# Fitting a nanobody to the loops of serine acetyltransferase

The surface this nanobody covers on serine acetyltransferase is made mostly of loops. They present a patchwork of hydrophobic side chains, charged groups and exposed backbone.

Target sequence: MINSKKDYKYYLQADKIANRYTDKRFPVIWFDEIWIFLKLLRKTEYLKNCKKGFIGKLRYSFYRILLERKSIQIGFSIPLNVFGPGLSISHRGTIVVNSNAKIGRNCRVSTGVTIGDRTVIGDNVFIAPGVICFGGVSIADNIAIGANSVVNKSFLTPNVTIAGSPANIVNSNRGATDQVVVYATEILDSQLKSNF

Starting nanobody: DVQLVESGGGLVQAGGSLRLSCAASGFTDTLSPAYWGRQAPGKGREWVSGITGNGRDTAYASSVKGRFTISRDNAKNTLYLQMNNLKPEDTALYYCARYDYDTSYTLYWGQGTQVTVSS

Predicted complex (target, then binder):
Amino acid sequence: MINSKKDYKYYLQADKIANRYTDKRFPVIWFDEIWIFLKLLRKTEYLKNCKKGFIGKLRYSFYRILLERKSIQIGFSIPLNVFGPGLSISHRGTIVVNSNAKIGRNCRVSTGVTIGDRTVIGDNVFIAPGVICFGGVSIADNIAIGANSVVNKSFLTPNVTIAGSPANIVNSNRGATDQVVVYATEILDSQLKSNF
Amino acid sequence: DVQLVESGGGLVQAGGSLRLSCAASGFTDTLSPAYWGRQAPGKGREWVSGITGNGRDTAYASSVKGRFTISRDNAKNTLYLQMNNLKPEDTALYYCARYDYDTSYTLYWGQGTQVTVSS
């Protein structure tokens, strides 16, 4: 959760790395609807969590409206303070996430995804298109979730691939690797460490 | 400041039992999933067991299934690992791990407790 200006800058930079915007040319970045959404999301989280008083509430309300309008345009129902840093979103389209969900670092979320109430997801999870999570399930680190899967039970074994309706472990030797998830927080932490 | 402190390790003969504890402090989210991992000398970290926040669902590595039991006491903010029928292969430094979604969305690891199983 963004609890300071330092956290806000970290989240933005991690999200930028996670979506590979560091590799994109300026005109592409300017028109990227996902990047515009992510900047609004993190700014609104920062204002909600860290700014107080009358002026702070006005700034929050303004950015909340901008975020809502962008969200409607691209099909996102993504609440504040659900996703950790390094959120990767590949495409516009319907994404629905419950406000009581908790999701770790470097999550990659595809379109057509629904994440239900009390869902808890670890770090470095890949959520393929059309995945539905419901029933208050827990998903461990480095899990890859195959397309059109229905996750209605918990998966506490990390580094596995799950798929199906209902989902089951389909590969116990391979999870979400760096081929499907950008490990953005690890990359960023390495960059920050080398600069000290 | 979040902290995880493991205890209950020691020296035990093969076939024996130990109960590990992991006391959590400074966590604002007491209902997150929790895990046990281990690291034997000269080997990488191995996932051992996991438990859901409400304690109702568990998972185990194949090497420990049927011998180890994970549990938690959310009122005491404490995670447990009951280890029965211990084998020399179970010799490792045992770590607990837990999320804090309210501060940093990170998996925190404890410093570990040593378990040594003699033949």

The structures and binding effects described here all come from computation, not measurement. Residues are numbered sequentially along each chain, without an antibody numbering scheme.

At the start, the nanobody's first binding loop, CDR1, rests Pro33 on target Val120. In CDR2, Thr52 and Ala59 meet target Leu156, while framework Trp47 lies against target Thr157 and Pro158. CDR3 contributes Tyr99, Tyr101, Asp102, Tyr105 and Thr106. Each design makes one mutation in the current lead, the best sequence so far.

## CDR2 and target Ser154 and Leu156

How does the D57E design bind compared with the starting nanobody?

Result: It is predicted to bind more tightly, and becomes the current lead. Binder Asp57 only grazes target Ser154 and Leu156. Glutamate packs against Ser154 and hydrogen bonds to both its backbone and its side chain. The charge is unchanged, so the gain probably comes from the reach of one extra methylene group.

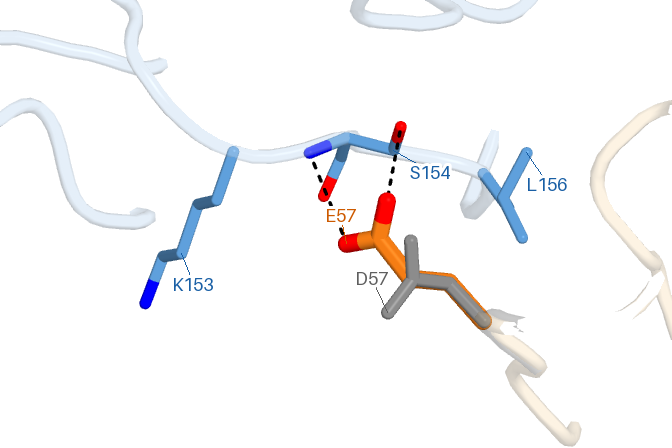
D57E beside target Lys153, Ser154 and Leu156, with the old side chain in gray, the new one in orange and target residues in blue. Dashes in these pictures mark polar contacts in a single prediction; the text follows the consensus of the predictions, so the two can differ.

What is the expected effect of E57H on binding?

Result: Binding is likely impaired relative to the current lead. Histidine gives up both hydrogen bonds and the packing with target Ser154, leaving only a glancing contact with Leu156. Its ring can form hydrogen bonds, but apparently cannot place them as the flexible glutamate does.

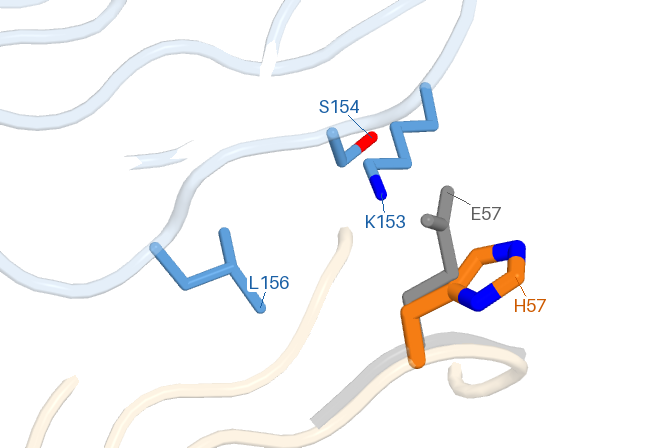
E57H with target Lys153, Ser154 and Leu156.

Is T52F likely to gain or lose affinity?

Result: It is predicted to lose a great deal. Binder Thr52 sits against target Leu156, and with phenylalanine there, no reliable bound arrangement emerges. An aromatic ring often suits a leucine neighbor, so a plausible problem is lack of room.

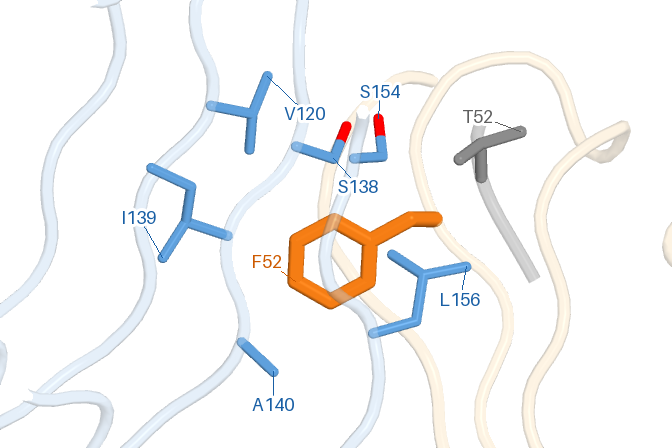
T52F among target Val120, Ser138, Ala140, Ser154 and Leu156.

## CDR3 and the patch around target Ile103

Does Y101T make a tighter or a looser binder than the current lead?

Result: Looser, by prediction. Binder Tyr101 lies across target Lys102, Ile103 and Val120 and hydrogen bonds to the backbone of Ile121. The much shorter threonine only brushes Lys102. Binder Tyr99 also loses its hydrogen bond to the backbone of target Asp123, suggesting that the disturbance spreads along the loop.

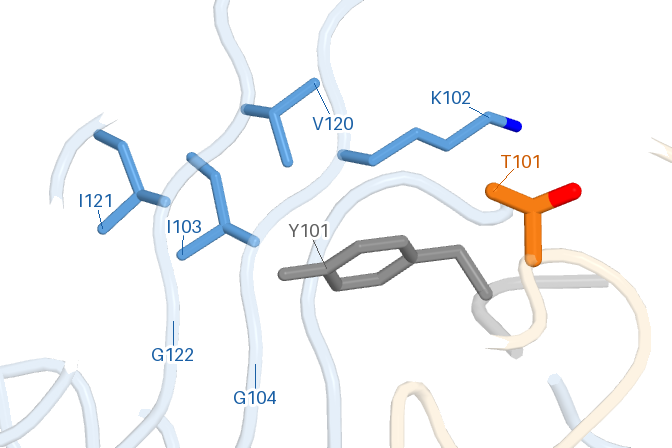
Y101T with target Lys102, Ile103, Val120 and Ile121.

## Around target Leu156 and Val120

A colleague asks whether A59L binds more poorly than the current lead. Does it?

Result: Yes, predicted binding is far weaker. Binder Ala59 touches target Leu156 with a side chain of just one methyl group. The leucine design has no dependable docking position, perhaps because three more carbons hold the surfaces apart.

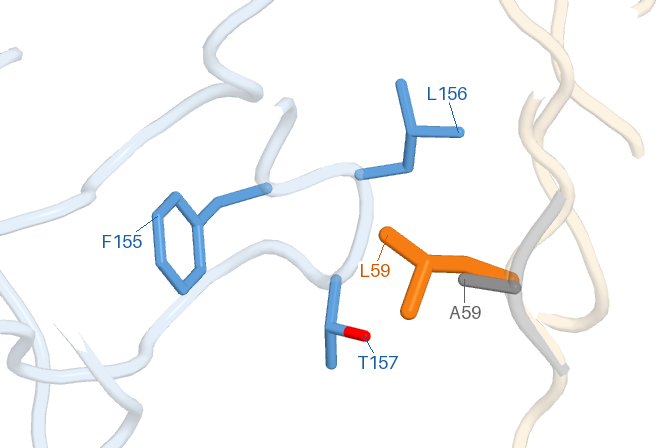
A59L laid onto the earlier design's pose, beside target Phe155, Leu156 and Thr157.

How does the T52W design compare with the current lead?

Result: It is predicted to bind much more weakly. Tryptophan puts the largest side chain where the compact Thr52 meets target Leu156, and the complex cannot be modelled with confidence. As with phenylalanine, crowding is a reasonable inference.

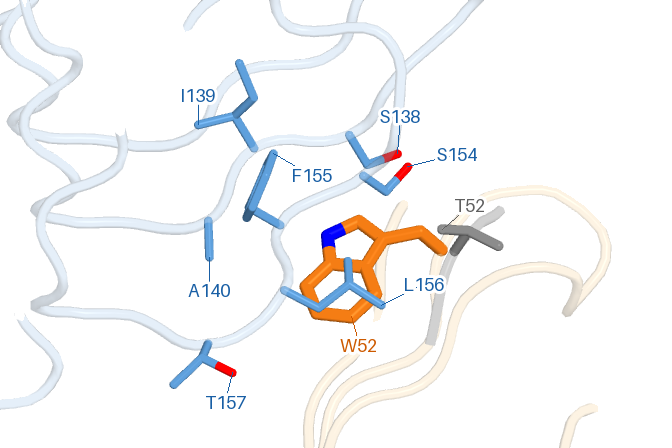
T52W superimposed on the earlier design's pose, near target Ser138, Ala140, Ser154 and Leu156.

What binding outcome should we expect from A59M?

Result: Binding is likely to be severely impaired. Methionine is unbranched and more flexible than leucine, yet it also leaves the nanobody without a convincing placement. The space where binder Ala59 meets target Leu156 seems too shallow for either.

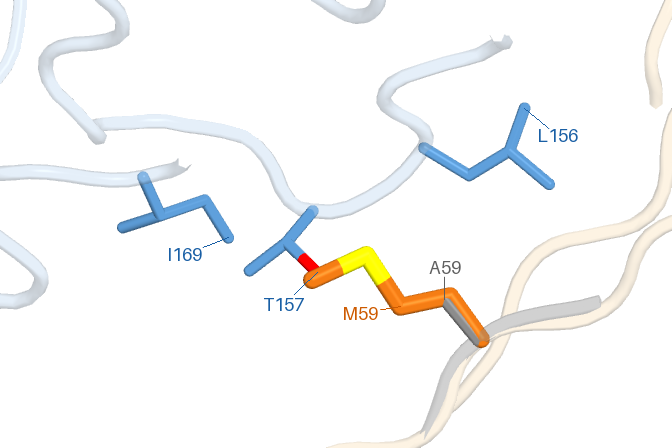
A59M laid onto the earlier design's pose, with target Leu156, Thr157 and Ile169.

Should affinity rise or fall with L31I?

Result: It is predicted to rise, and L31I joins D57E in the current lead. Leu31, in CDR1, has no consistent contact with the target, whereas isoleucine settles against target Val120. The two are isomers, so moving the branch nearer the backbone probably just presents the hydrophobic surface in a more useful place.

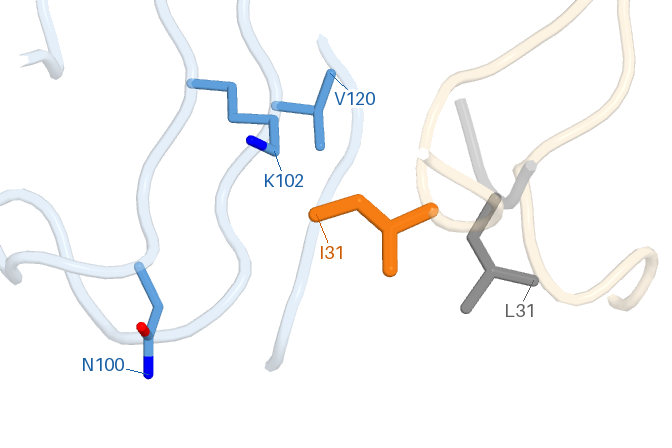
L31I with target Asn100, Lys102 and Val120.

With Ile31 in place, does T52F tighten or loosen binding?

Result: Modelled binding is far looser. Once again, replacing the threonine that contacts target Leu156 gives no trustworthy complex. The change in CDR1 does not appear to make room for a ring in CDR2.

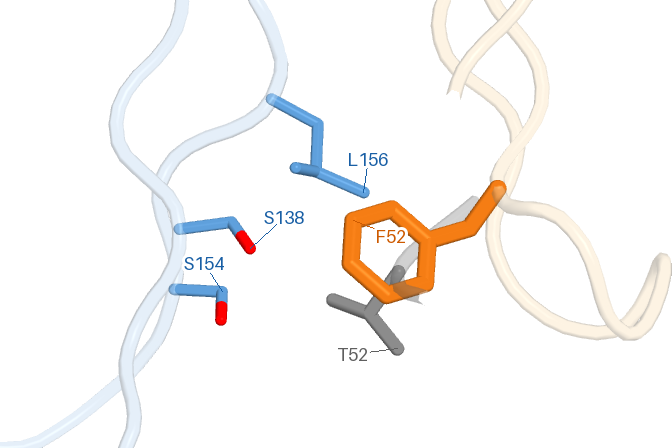
T52F beside target Ser138, Ser154 and Leu156.

Is it true or false that G50L binds more poorly than the current lead?

Result: True, and by a large predicted margin. Gly50, in CDR2, makes only marginal contact with target Leu156, which might look like a gap to fill. With leucine, however, the binding position becomes uncertain. Glycine may be useful because having no side chain lets the target come close.

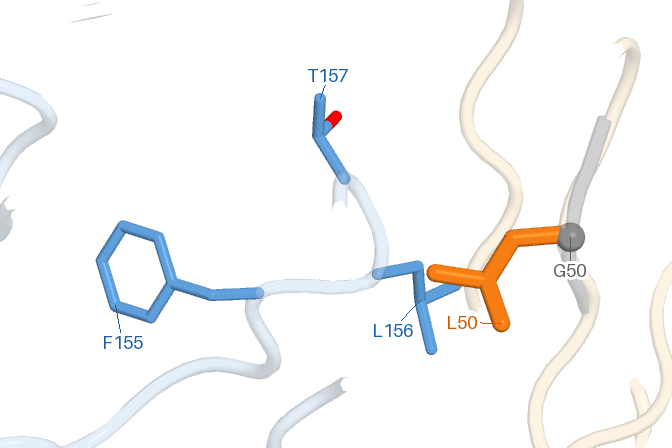
G50L superimposed on the earlier design's pose, near target Phe155, Leu156 and Thr157.

How well does the T58S design bind?

Result: It is predicted to bind about as well as the current lead, which keeps Thr58. Either residue only skims target Leu156, so threonine's extra methyl seems to matter little. Binder Pro33 loses a contact with target Ser138, at no evident cost.

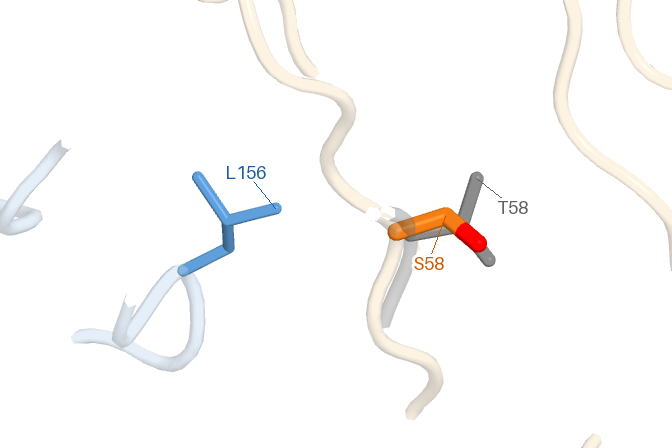
T58S next to target Leu156.

## Target Ala140, Asp141 and their neighbors

What is the outlook for binding with Y99F?

Result: It is expected to be greatly impaired. In the current lead, Tyr99 of CDR3 rests on target Gly122 and hydrogen bonds to Asp141. Phenylalanine lacks only the hydroxyl, yet yields no reliable bound structure. A purely hydrophobic ring may be a poor neighbor for that carboxylate, screening it from water while offering no hydrogen bond.

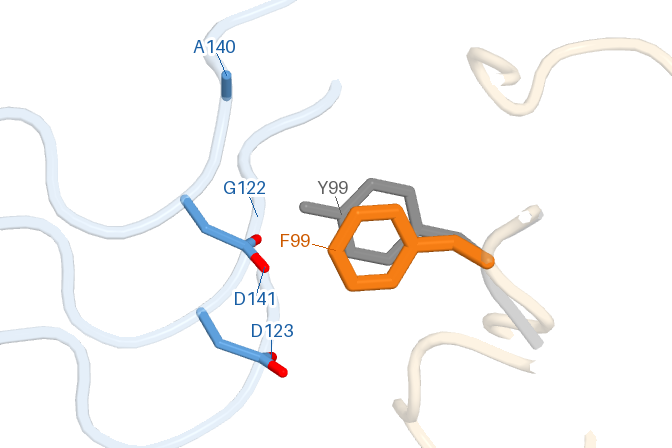
Y99F with target Gly122, Asp123, Ala140 and Asp141.

Does Y35L stand to gain or lose affinity?

Result: It is predicted to lose affinity. Binder Tyr35 spans target Ala140 and Leu156, while leucine keeps no lasting contact with the target. Binder Pro33 also slips off target Ser138. The shorter side chain probably cannot cover the same distance as the ring.

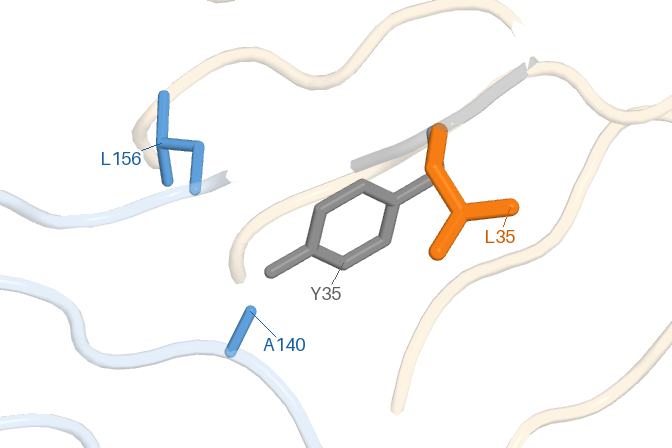
Y35L with target Ala140 and Leu156.

Is the E57D design a tighter or a looser binder?

Result: Looser, in the computed comparison. Returning to aspartate trades the packing and both hydrogen bonds at target Ser154 for faint contacts with Ser154 and Leu156. Glutamate's reach appears to matter with Ile31 present too, so the current lead keeps Glu57.

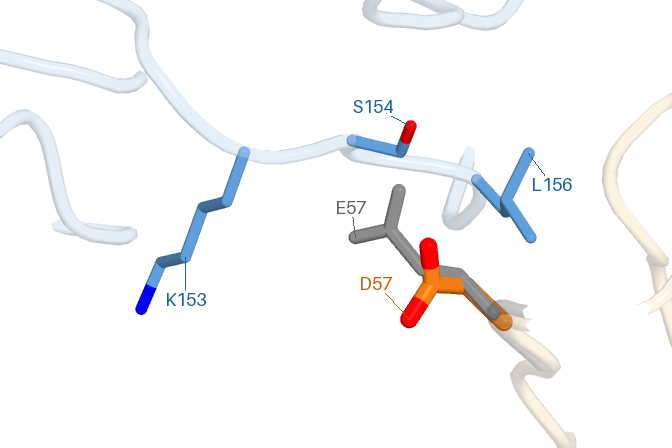
E57D beside target Lys153, Ser154 and Leu156.

A colleague asks whether Y99N binds more poorly than the current lead. Does it?

Result: No, predicted binding is comparable, and the current lead stays. Asparagine loses tyrosine's packing on target Gly122 and its hydrogen bond to Asp141, which it now only brushes. Meanwhile, binder Tyr101 gains a contact with target Gly104. That may compensate, and a small polar amide may sit more comfortably near a carboxylate than phenylalanine does.

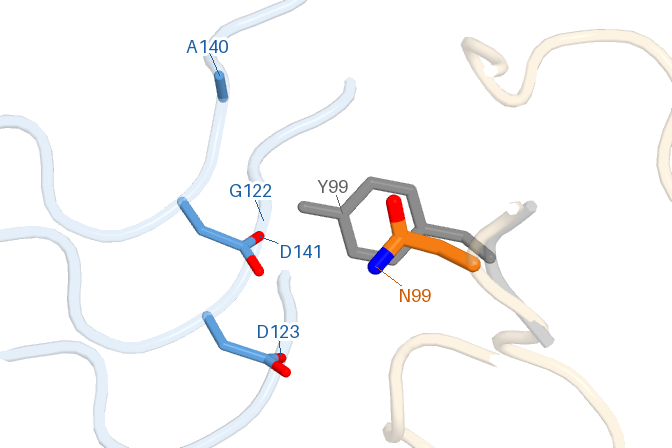
Y99N near target Gly122, Asp123, Ala140 and Asp141.

How does binding compare when the mutation is Y99H?

Result: It is predicted to be tighter, and this design becomes the current lead. Histidine keeps the hydrogen bond to target Asp141 but drops the packing on Gly122. Contacts alone do not explain the gain, though a smaller polar ring may supply that bond with an easier fit.

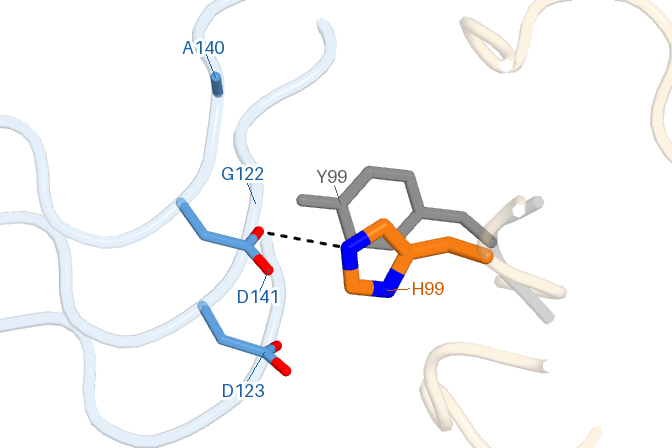
Y99H beside target Gly122, Asp123, Ala140 and Asp141.

What effect on binding is expected from T52N?

Result: Binding is likely comparable, so the current lead keeps Thr52. Asparagine contacts target Leu156 as threonine does, although binder Tyr35 loses its own contact there. Set beside the two aromatic substitutions, this suggests that modest size matters more here than threonine's exact shape.

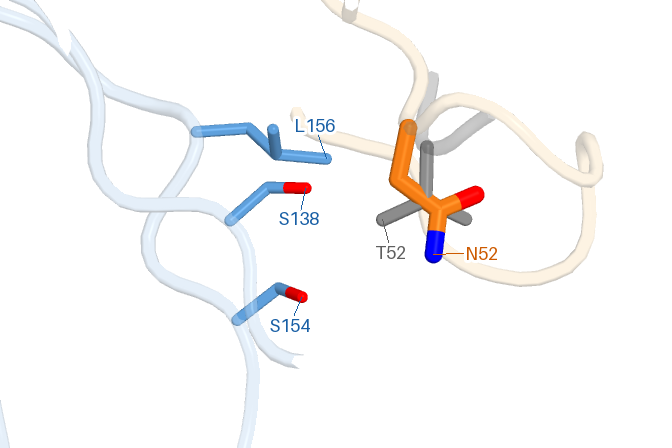
T52N with target Ser138, Ser154 and Leu156.

## The whole interface

The best design overall carries L31I, D57E and Y99H. It is predicted to bind far better than the starting nanobody, and its interface is modelled with confidence.

Final sequence: DVQLVESGGGLVQAGGSLRLSCAASGFTDTISPAYWGRQAPGKGREWVSGITGNGRETAYASSVKGRFTISRDNAKNTLYLQMNNLKPEDTALYYCARHDYDTSYTLYWGQGTQVTVSS

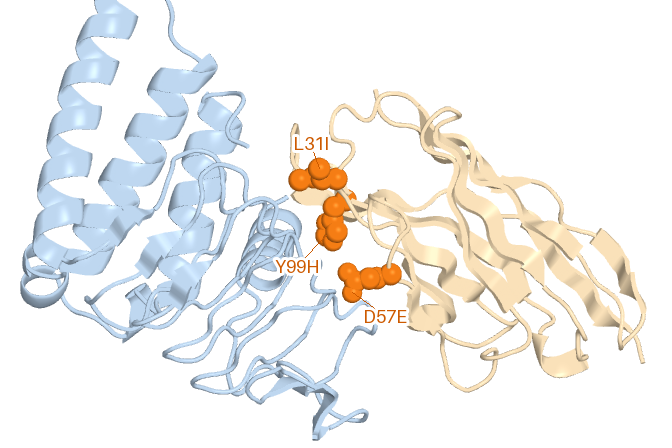
The final complex, with the target in pale blue, the nanobody in pale orange and the L31I, D57E and Y99H side chains as orange spheres.

Around target Leu156, the predictions favor a close fit built from small CDR2 residues: Gly50, Ala59, and threonine or asparagine at 52. The binder's aromatic Tyr35 and Trp47 complete that cluster, and position 58 accepts serine or threonine. At target Val120, isoleucine is preferred to leucine at binder position 31.

They also favor well-placed polar groups. Binder position 57 does best with glutamate, which reaches target Ser154. Binder position 99, facing target Asp141, does best with histidine and tolerates tyrosine or asparagine.

Elsewhere in CDR3, Tyr101 supplies broad packing and a hydrogen bond to the target's backbone. Binder Tyr105 does likewise around target Val82, Asp102 forms a salt bridge with target Lys102, and binder Thr103 and Thr106 hydrogen bond to target Asn3 and Arg105, respectively. These last four binder positions, like Pro33 and Trp47, are never mutated, so their roles rest on modelled contacts alone.

On this surface, the predictions argue against shortening binder Tyr35, Glu57 or Tyr101, and against histidine at 57. They argue most strongly against phenylalanine at 99 and bulky side chains at 50, 52 or 59.